The target is a bacterial metal-sulfur cluster assembly factor.

Target sequence: MVDKEKVITALRDVYDPEIGVNVVDLGLIKELKIDNDNVTVDMVLTIPGCPLREYMISQVRETVESVEGVKSVTVNLLDDVWSW

Starting nanobody, with each chain numbered sequentially: QVQLVESGGGLVQAGGSLRLACIASGRTGSITPMAWFRQAPGKEREFVAAIFWREGVTYYGESVKGRFTISRDNAKNTVYLQMNRLKPEDTAVYFCAAKEVILTGDGVLLISIFWGQGTQVTVSS

The two are predicted to dock like this:
């Protein structure tokens, strides 16, 4: 079973390179869905059209893939604008 | 449950300084960031400054950048806002805020924001 708390803890090691704060504490991670061994992450970016978009998606995917029991990861980038 | 208590507000002449404090109590080990917001009469609440515990990073709203400094006293669960070169436009109720990320049973991440009751800052011309 994939542990949601372990996934969130792992994501705290993924940093926004422009701000220097982890994606969880910034509020970039909006939803975490776990279906057996399949994890879906809904997230936003700090800047619409960010040139590091693919980098951020890949860092999130790779980090969640490294969590025990995870077999597949889907990262959905939402259109919502990040704010405080 | 987190409780936030602000202090340090008051009346000051333009160009002066004030230092606000926010003391967090309760289950404070998981809160980050802590922030200051302000609200002038008839206006929406405006972001002022934030500090992130884990990274030590600080952020400021454009209208206060260079004049205000947010800091933390790790030993006391207290966040400070040093406000210099105050302008009449800074007149507002200042609120301390703290965020907590809660993972629900549904898998939704809720960002809970806790607010203090506010402290009045009045800058006379």
């Amino acid at each position: 079973m994939v542990d949601k708390e372990k996934v969130i803890t792992a994501l705290r090691d993924v940093y926004d390179p422009e701000i220097g704060v982890n994606v969880v504490d910034l509020g970039l991670i909006k939803e975490l869905k776990i279906d057996n061994d399949n994890v879906t992450v809904d997230m936003v970016l700090t800047i619409p059209g960010c040139p590091l978009r693919e980098y951020m998606i890949s860092q999130v995917r790779e980090t969640v893939e490294s969590v025990e029991g995870v077999k597949s990861v889907t990262v959905n980038l939402l259109d919502d604008v990040w704010s405080w | 449950q987190v409780q936030l208590v602000e202090s340090g507000g008051g009346l000051v002449q333009a160009g002066g300084s004030l230092r606000l404090a926010c003391i967090a109590s309760g289950r404070t080990g998981s809160i980050t960031p802590m922030a200051w917001f302000r609200q002038a009469p008839g206006k929406e609440r405006e972001f002022v400054a934030a500090i992130f515990w884990r990274e030590g990073v600080t952020y400021y709203g454009e209208s206060v950048k260079g004049r205000f400094t947010i800091s933390r006293d790790n030993a006391k669960n207290t966040v400070y806002l040093q406000m210099n070169r105050l302008k009449p436009e800074d007149t507002a109720v200042y609120f301390c805020a703290a965020k907590e990320v809660i993972l629900t049973g549904d898998g939704v991440l809720l960002i809970s924001i806790f607010w203090g009751q506010g402290t009045q800052v009045t800058v006379s011309s």

All structures and binding outcomes described here are computed predictions, not measurements.

## Round 1: R54G and L109F

With R54G in CDR2 and L109F in CDR3, predicted binding is unchanged. Glycine gives up the salt bridge to target D13. F109 still packs against target I29 and K30 and adds a backbone hydrogen bond to K30, but loses leucine's contacts with I8 and E31. Gains and losses may cancel. The starting design remains the template, the best design so far, on which the next mutations are made.

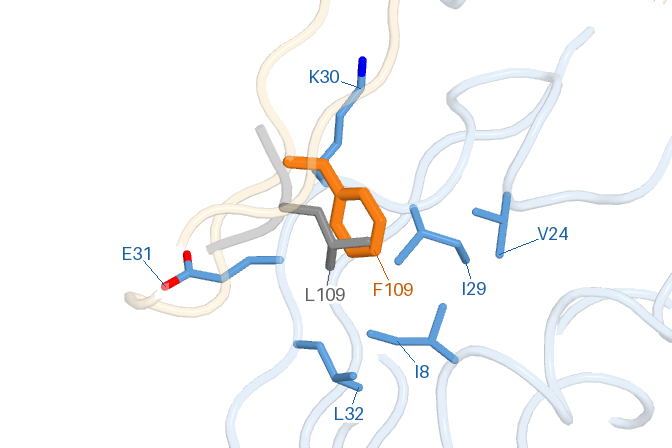
L109F near target I8, I29, K30 and E31, with the old side chain gray, the new one orange and target residues blue. Only one of the repeated predictions is pictured each time, with dashes for its possible hydrogen bonds; only those that persist from model to model count as bonds in the text.

## Round 2: F52Q and L103P

The variant carrying F52Q in CDR2 and L103P in CDR3 is predicted to bind more weakly, and has no reliable pose. In the template, F52 lies against target V21, D25, L26 and W84, while L103 rests on the helix bearing K4, E5 and I8. Polar glutamine and backbone-constraining proline could each spoil that packing. Neither is kept.

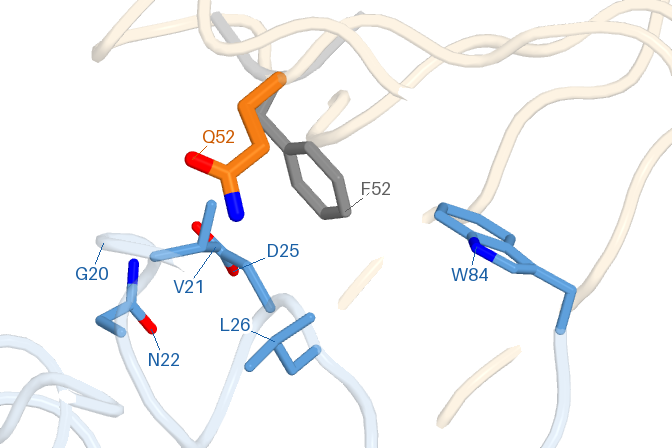
F52Q laid onto the template's pose, near target V21, D25, L26 and W84.

## Round 3: T32V and V108K

Combining T32V in CDR1 with V108K in CDR3 improves predicted binding. V32 loses threonine's contact with target D25. K108 packs against target E31 as valine did, and its positive charge adds a salt bridge. That bridge is the likelier explanation, although neither mutation is tested alone. Both enter the template.

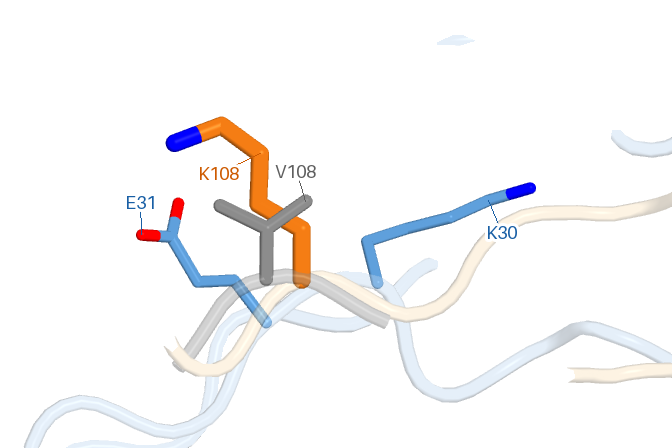
V108K beside target K30 and E31.

## Round 4: D106I

D106I, alone in CDR3, is predicted to bind far worse. The original aspartate only grazes target K4, E31 and L32, so lost contacts explain little, and the variant cannot be placed with confidence. A branched, hydrophobic side chain may disturb the shape of the loop. The template keeps D106.

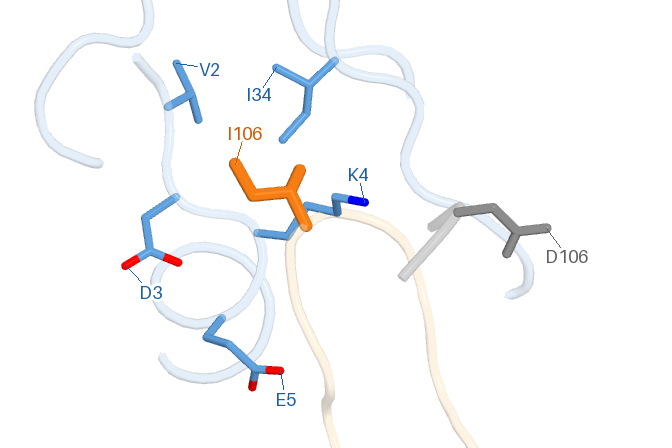
D106I laid onto the template's pose, near target D3, K4 and E5.

## Round 5: D106S

At the same position, D106S is predicted to bind far more tightly. Serine brushes the same target residues as aspartate, and the gains appear elsewhere: binder F47 and A97 pack against target W84, and binder K99 hydrogen-bonds to the backbone of target L26.

Removing a negative charge near target E31 may help, but isoleucine removed it too. A small, polar, neutral residue probably lets the loop settle better. S106 joins the template.

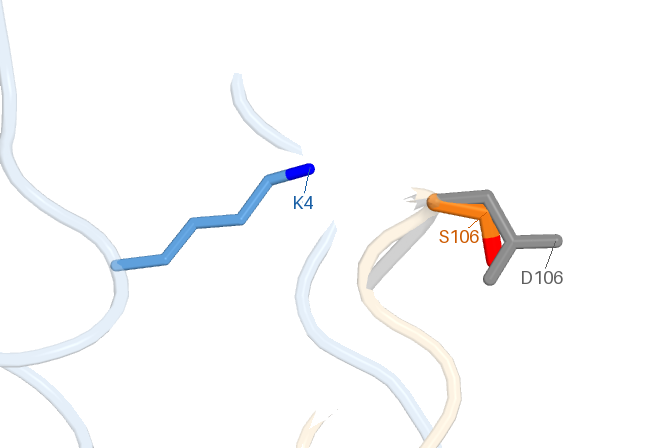
D106S beside target K4.

## Round 6: A50K and G107W

The pair A50K in CDR2 and G107W in CDR3 comes out far behind in the prediction, with no trustworthy pose. The template's A50 sits against target W84, and its G107 forms a backbone hydrogen bond with L32 in a target strand. Lysine may crowd the W84 ring with a charge, and tryptophan may obstruct the approach to the strand. Both are dropped.

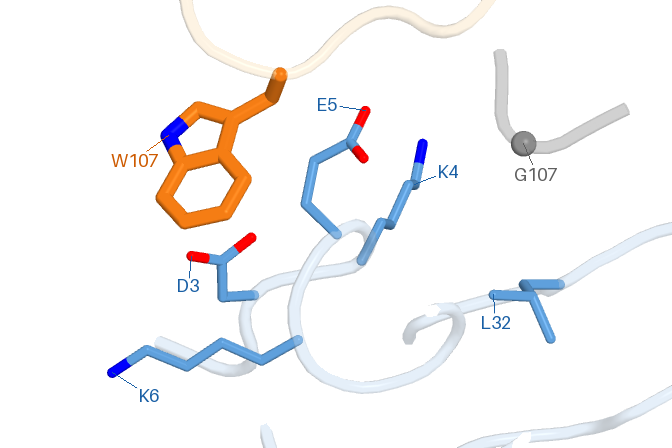
G107W laid onto the template's pose, near target K4, E5 and L32.

## Round 7: P33S and T104L

With P33S in CDR1 and T104L in CDR3, predicted binding is greatly improved. The template's proline packs against target D25, whereas serine packs against W84 and hydrogen-bonds to it, a role suited to a small polar residue. Binder V32 now touches target D25, and binder R54 regains its salt bridge to D13.

Position 104 makes no lasting target contact before or after. The contacts therefore point to S33, though L104 could contribute through loop shape. Both are carried forward.

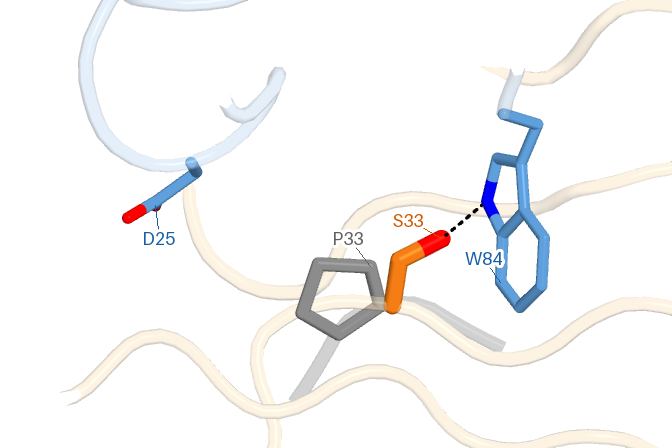
P33S beside target D25 and W84.

## Round 8: Y59D and L103I

Y59D in CDR2 together with L103I in CDR3 is predicted to bind much more weakly, and no dependable pose emerges. Y59 only skims target I19 and W82, but aspartate would bring a charge near these hydrophobic residues. Isoleucine branches closer to the backbone than leucine and may fit poorly against target K4, E5 and I8. Either could be responsible, and the template stands.

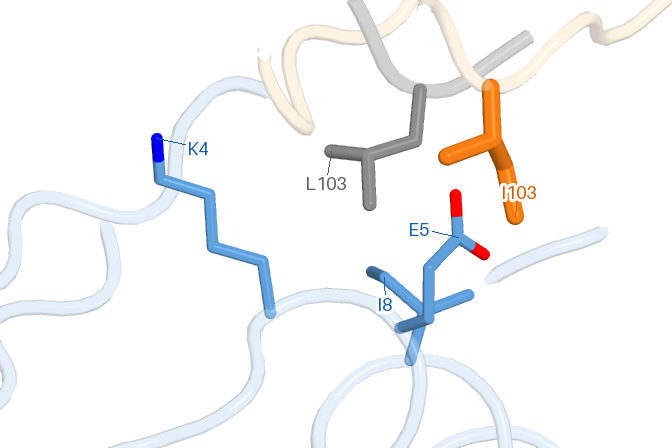
L103I laid onto the template's pose, near target K4, E5 and I8.

## Round 9: F52W and L110E

F52W in CDR2 and L110E in CDR3 leave predicted binding unchanged. Tryptophan keeps phenylalanine's packing on target V21, L26 and W84, extends to I19 and D25, and hydrogen-bonds to the D25 backbone. Position 110 has no persistent contact in either form, while binder I111 loses touch with target K30. The larger ring brings no net gain here, and neither mutation is adopted.

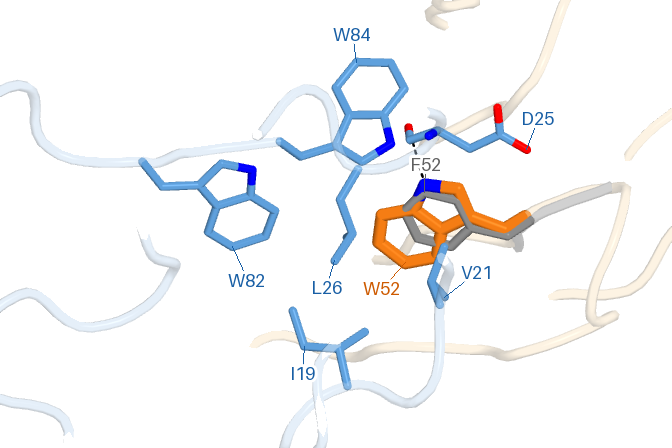
F52W among target I19, V21, D25, L26 and W84.

## Round 10: F52W and G105D

Pairing F52W with G105D in CDR3 comes out level in the prediction. W52 makes the same expanded contacts. D105 preserves glycine's hydrogen bond to target K4, which uses the binder's backbone, but forms no salt bridge with that lysine. Nearby opposite charges do not necessarily pair. The template stays as it is.

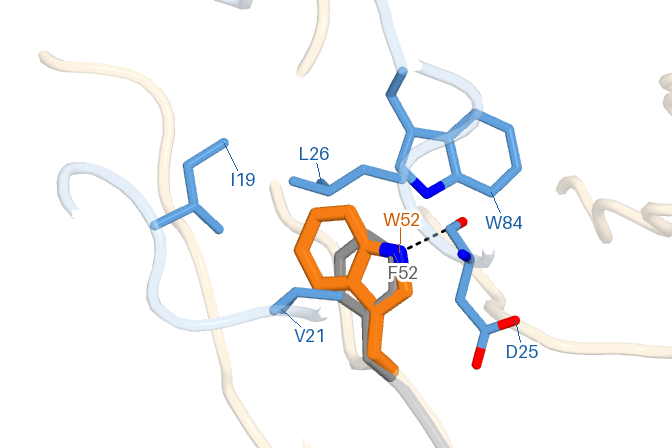
F52W with target I19, V21, D25, L26 and W84.

## Round 11: F52W and I111E

When F52W is joined by I111E in CDR3, predicted binding is again unchanged. W52 sits as before. E111 trades isoleucine's packing on target G27 and K30 for a salt bridge to K30. Binder Y59 gains contact with target I19, but binder K99 loses its hydrogen bond to L26. The new bridge may merely offset what is lost, and the variant is set aside.

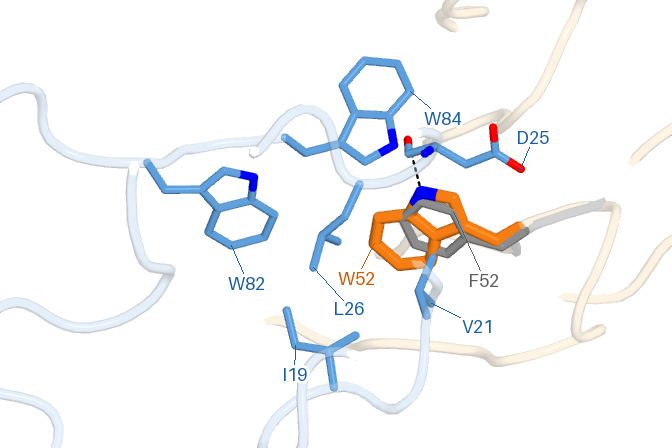
F52W surrounded by target V21, L26, W82 and W84.

## Round 12: F52Y and G107Y

The variant with F52Y in CDR2 and G107Y in CDR3 is predicted to bind much worse. Y52 touches the same target residues as phenylalanine. Y107 retains the backbone bond to target L32 and adds packing on K4, but its neighbors pull away: binder K108 loses its packing on E31, and L109 its packing and backbone bond with K30. This suggests that bulk at 107 disturbs the fit along the strand. Neither mutation is kept.

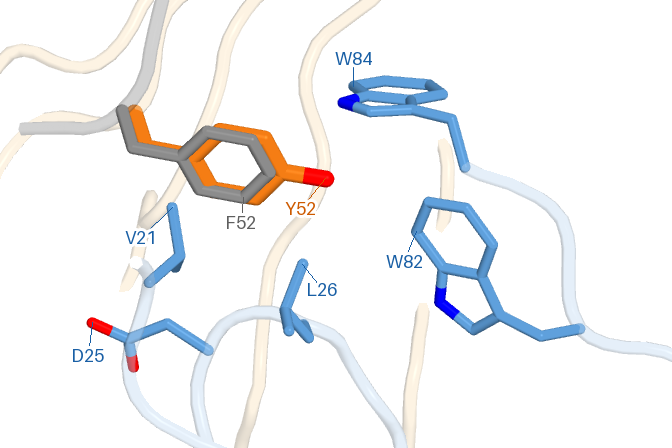
F52Y near target V21, L26 and W84.

## Round 13: G105L and G107Y

Replacing two CDR3 glycines, through G105L and G107Y, sharply reduces predicted binding. L105 loses the backbone hydrogen bond to target K4 and hardly touches it. Y107 keeps its bond to target L32 and packs against K4, L32 and I34. Glycine allows backbone angles that other residues resist, so loop strain may outweigh the added packing. The template retains both glycines.

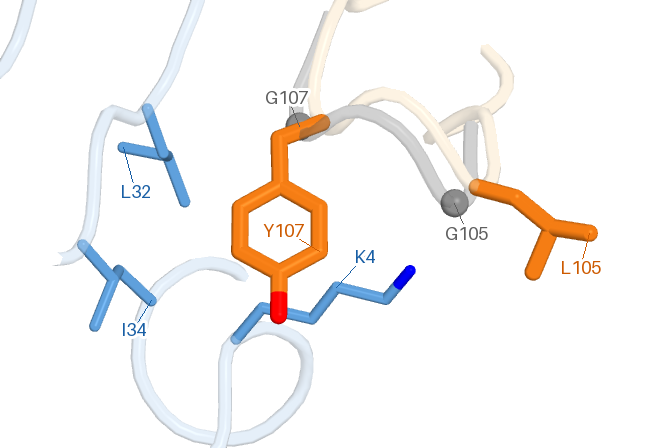
G107Y and G105L near target K4, L32 and I34.

## Round 14: A35M and F52M

A35M in CDR1 plus F52M in CDR2 comes out well behind in the prediction. The pose shifts, and binder positions 33, 35 and 52 all lose contact with target W84. M52 also leaves target V21 and L26 for P17 and E18. Methionine may be too long to replace alanine beside W84, or a poor substitute for the flat ring at 52. Both are discarded.

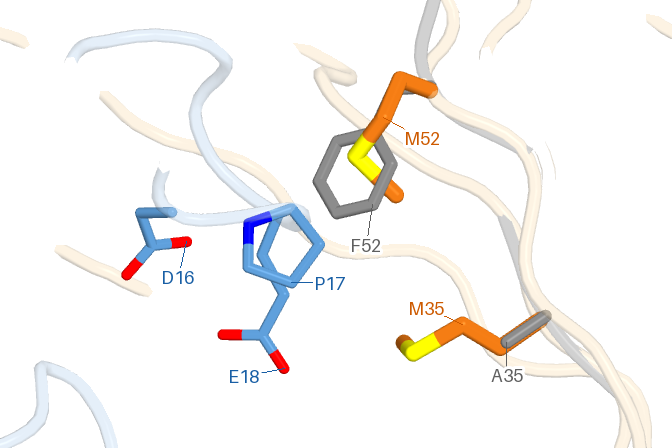
F52M and A35M near target D16, P17 and E18, with the old binder laid onto the new pose.

## Round 15: Y59R and K99H

With Y59R in CDR2 and K99H in CDR3, the nanobody is predicted to bind more weakly. Position 59 remains peripheral, now grazing target E18 and I19. H99 still packs against target W84 but lacks lysine's hydrogen bond to the L26 backbone, perhaps because it is shorter. Binder S33 and A97 also lose W84, which a new bond from binder R54 to the target R12 backbone apparently cannot offset. The template is retained.

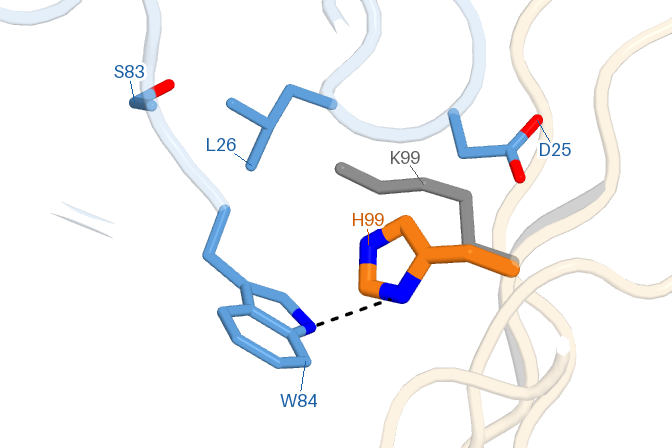
K99H near target D25, L26 and W84.

## Round 16: V57Y and A98W

Predicted binding is reduced by V57Y in CDR2 combined with A98W in CDR3. Y57 adds target I19 to valine's contact with V21, while W98, like alanine, scarcely reaches W84. Binder R54 loses its salt bridge to target D13 and sits near the like-charged R12, and binder K99 loses its bond to L26. The larger rings may displace these polar contacts, and neither is carried forward.

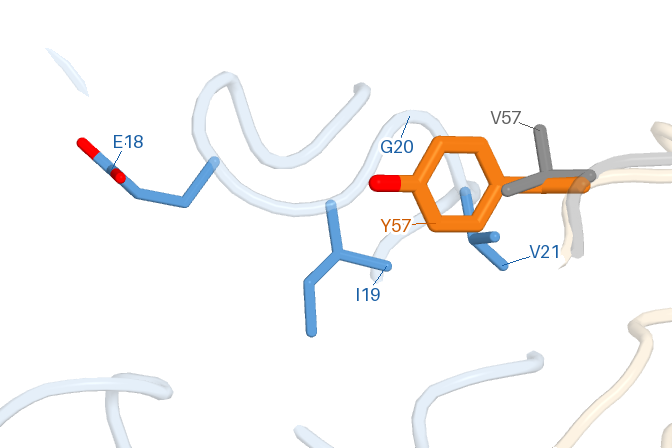
V57Y beside target I19 and V21.

## Round 17: G107Q

On its own, G107Q in CDR3 is predicted to bind worse. The backbone bond to target L32 gives way to one with K4. Binder L109 loses its packing and backbone bond with target K30, and binder L103 loses I8. This isolated mutation supports the inference from the tryptophan and tyrosine variants that larger residues here disturb the loop's fit. G107 stays.

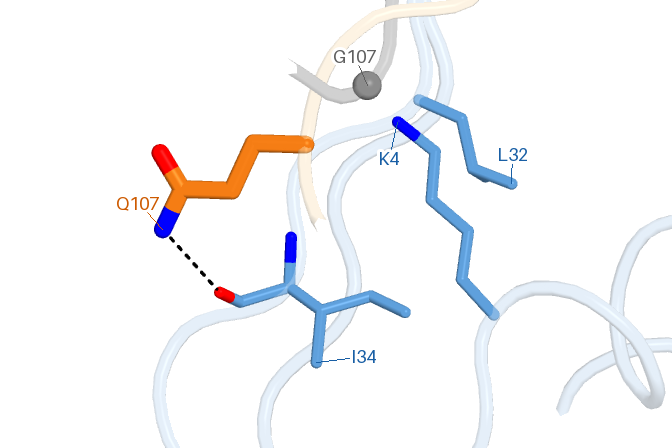
G107Q near target K4, L32 and I34.

## What the target wants

The best design is the template from round 7, carrying T32V, P33S, T104L, D106S and V108K. It has a confident modelled interface and is predicted to bind far more tightly than the starting nanobody.

Final sequence: QVQLVESGGGLVQAGGSLRLACIASGRTGSIVSMAWFRQAPGKEREFVAAIFWREGVTYYGESVKGRFTISRDNAKNTVYLQMNRLKPEDTAVYFCAAKEVILLGSGKLLISIFWGQGTQVTVSS

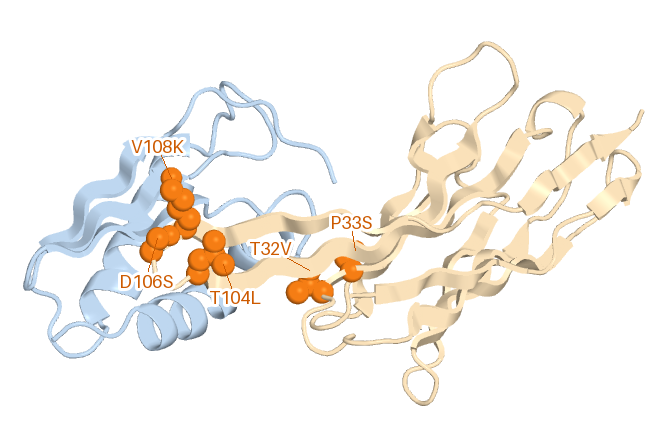
The final complex, with the target pale blue, the binder pale orange and the side chains that differ from the start as orange spheres.

The predictions favor a binder that encloses the target's terminal W84. Small residues (S33, A35, A50, A97) line this site alongside framework F37 and F47 and CDR3 I113. They also favor an aromatic residue at binder position 52, against target V21, L26 and W84, and a lysine at 99 that reaches the L26 backbone.

In CDR3, the favored arrangement has L103 on the target's K4–I8 helix, and G107 and L109 pairing with the backbone of its K30–L32 strand. A small, neutral serine at 106 gives the clearest single predicted gain. Positive side chains at 108 and 54 complement target E31 and D13, though their separate value is uncertain.

The predictions argue against larger residues at 107 and isoleucine at 106. Less certainly, since these mutations come in pairs, they disfavor lengthening 35 or 50, removing the ring at 52, or replacing Y59, K99 or L103. Extra contacts bring no predicted benefit when they cost the existing fit around W84 or along the strand.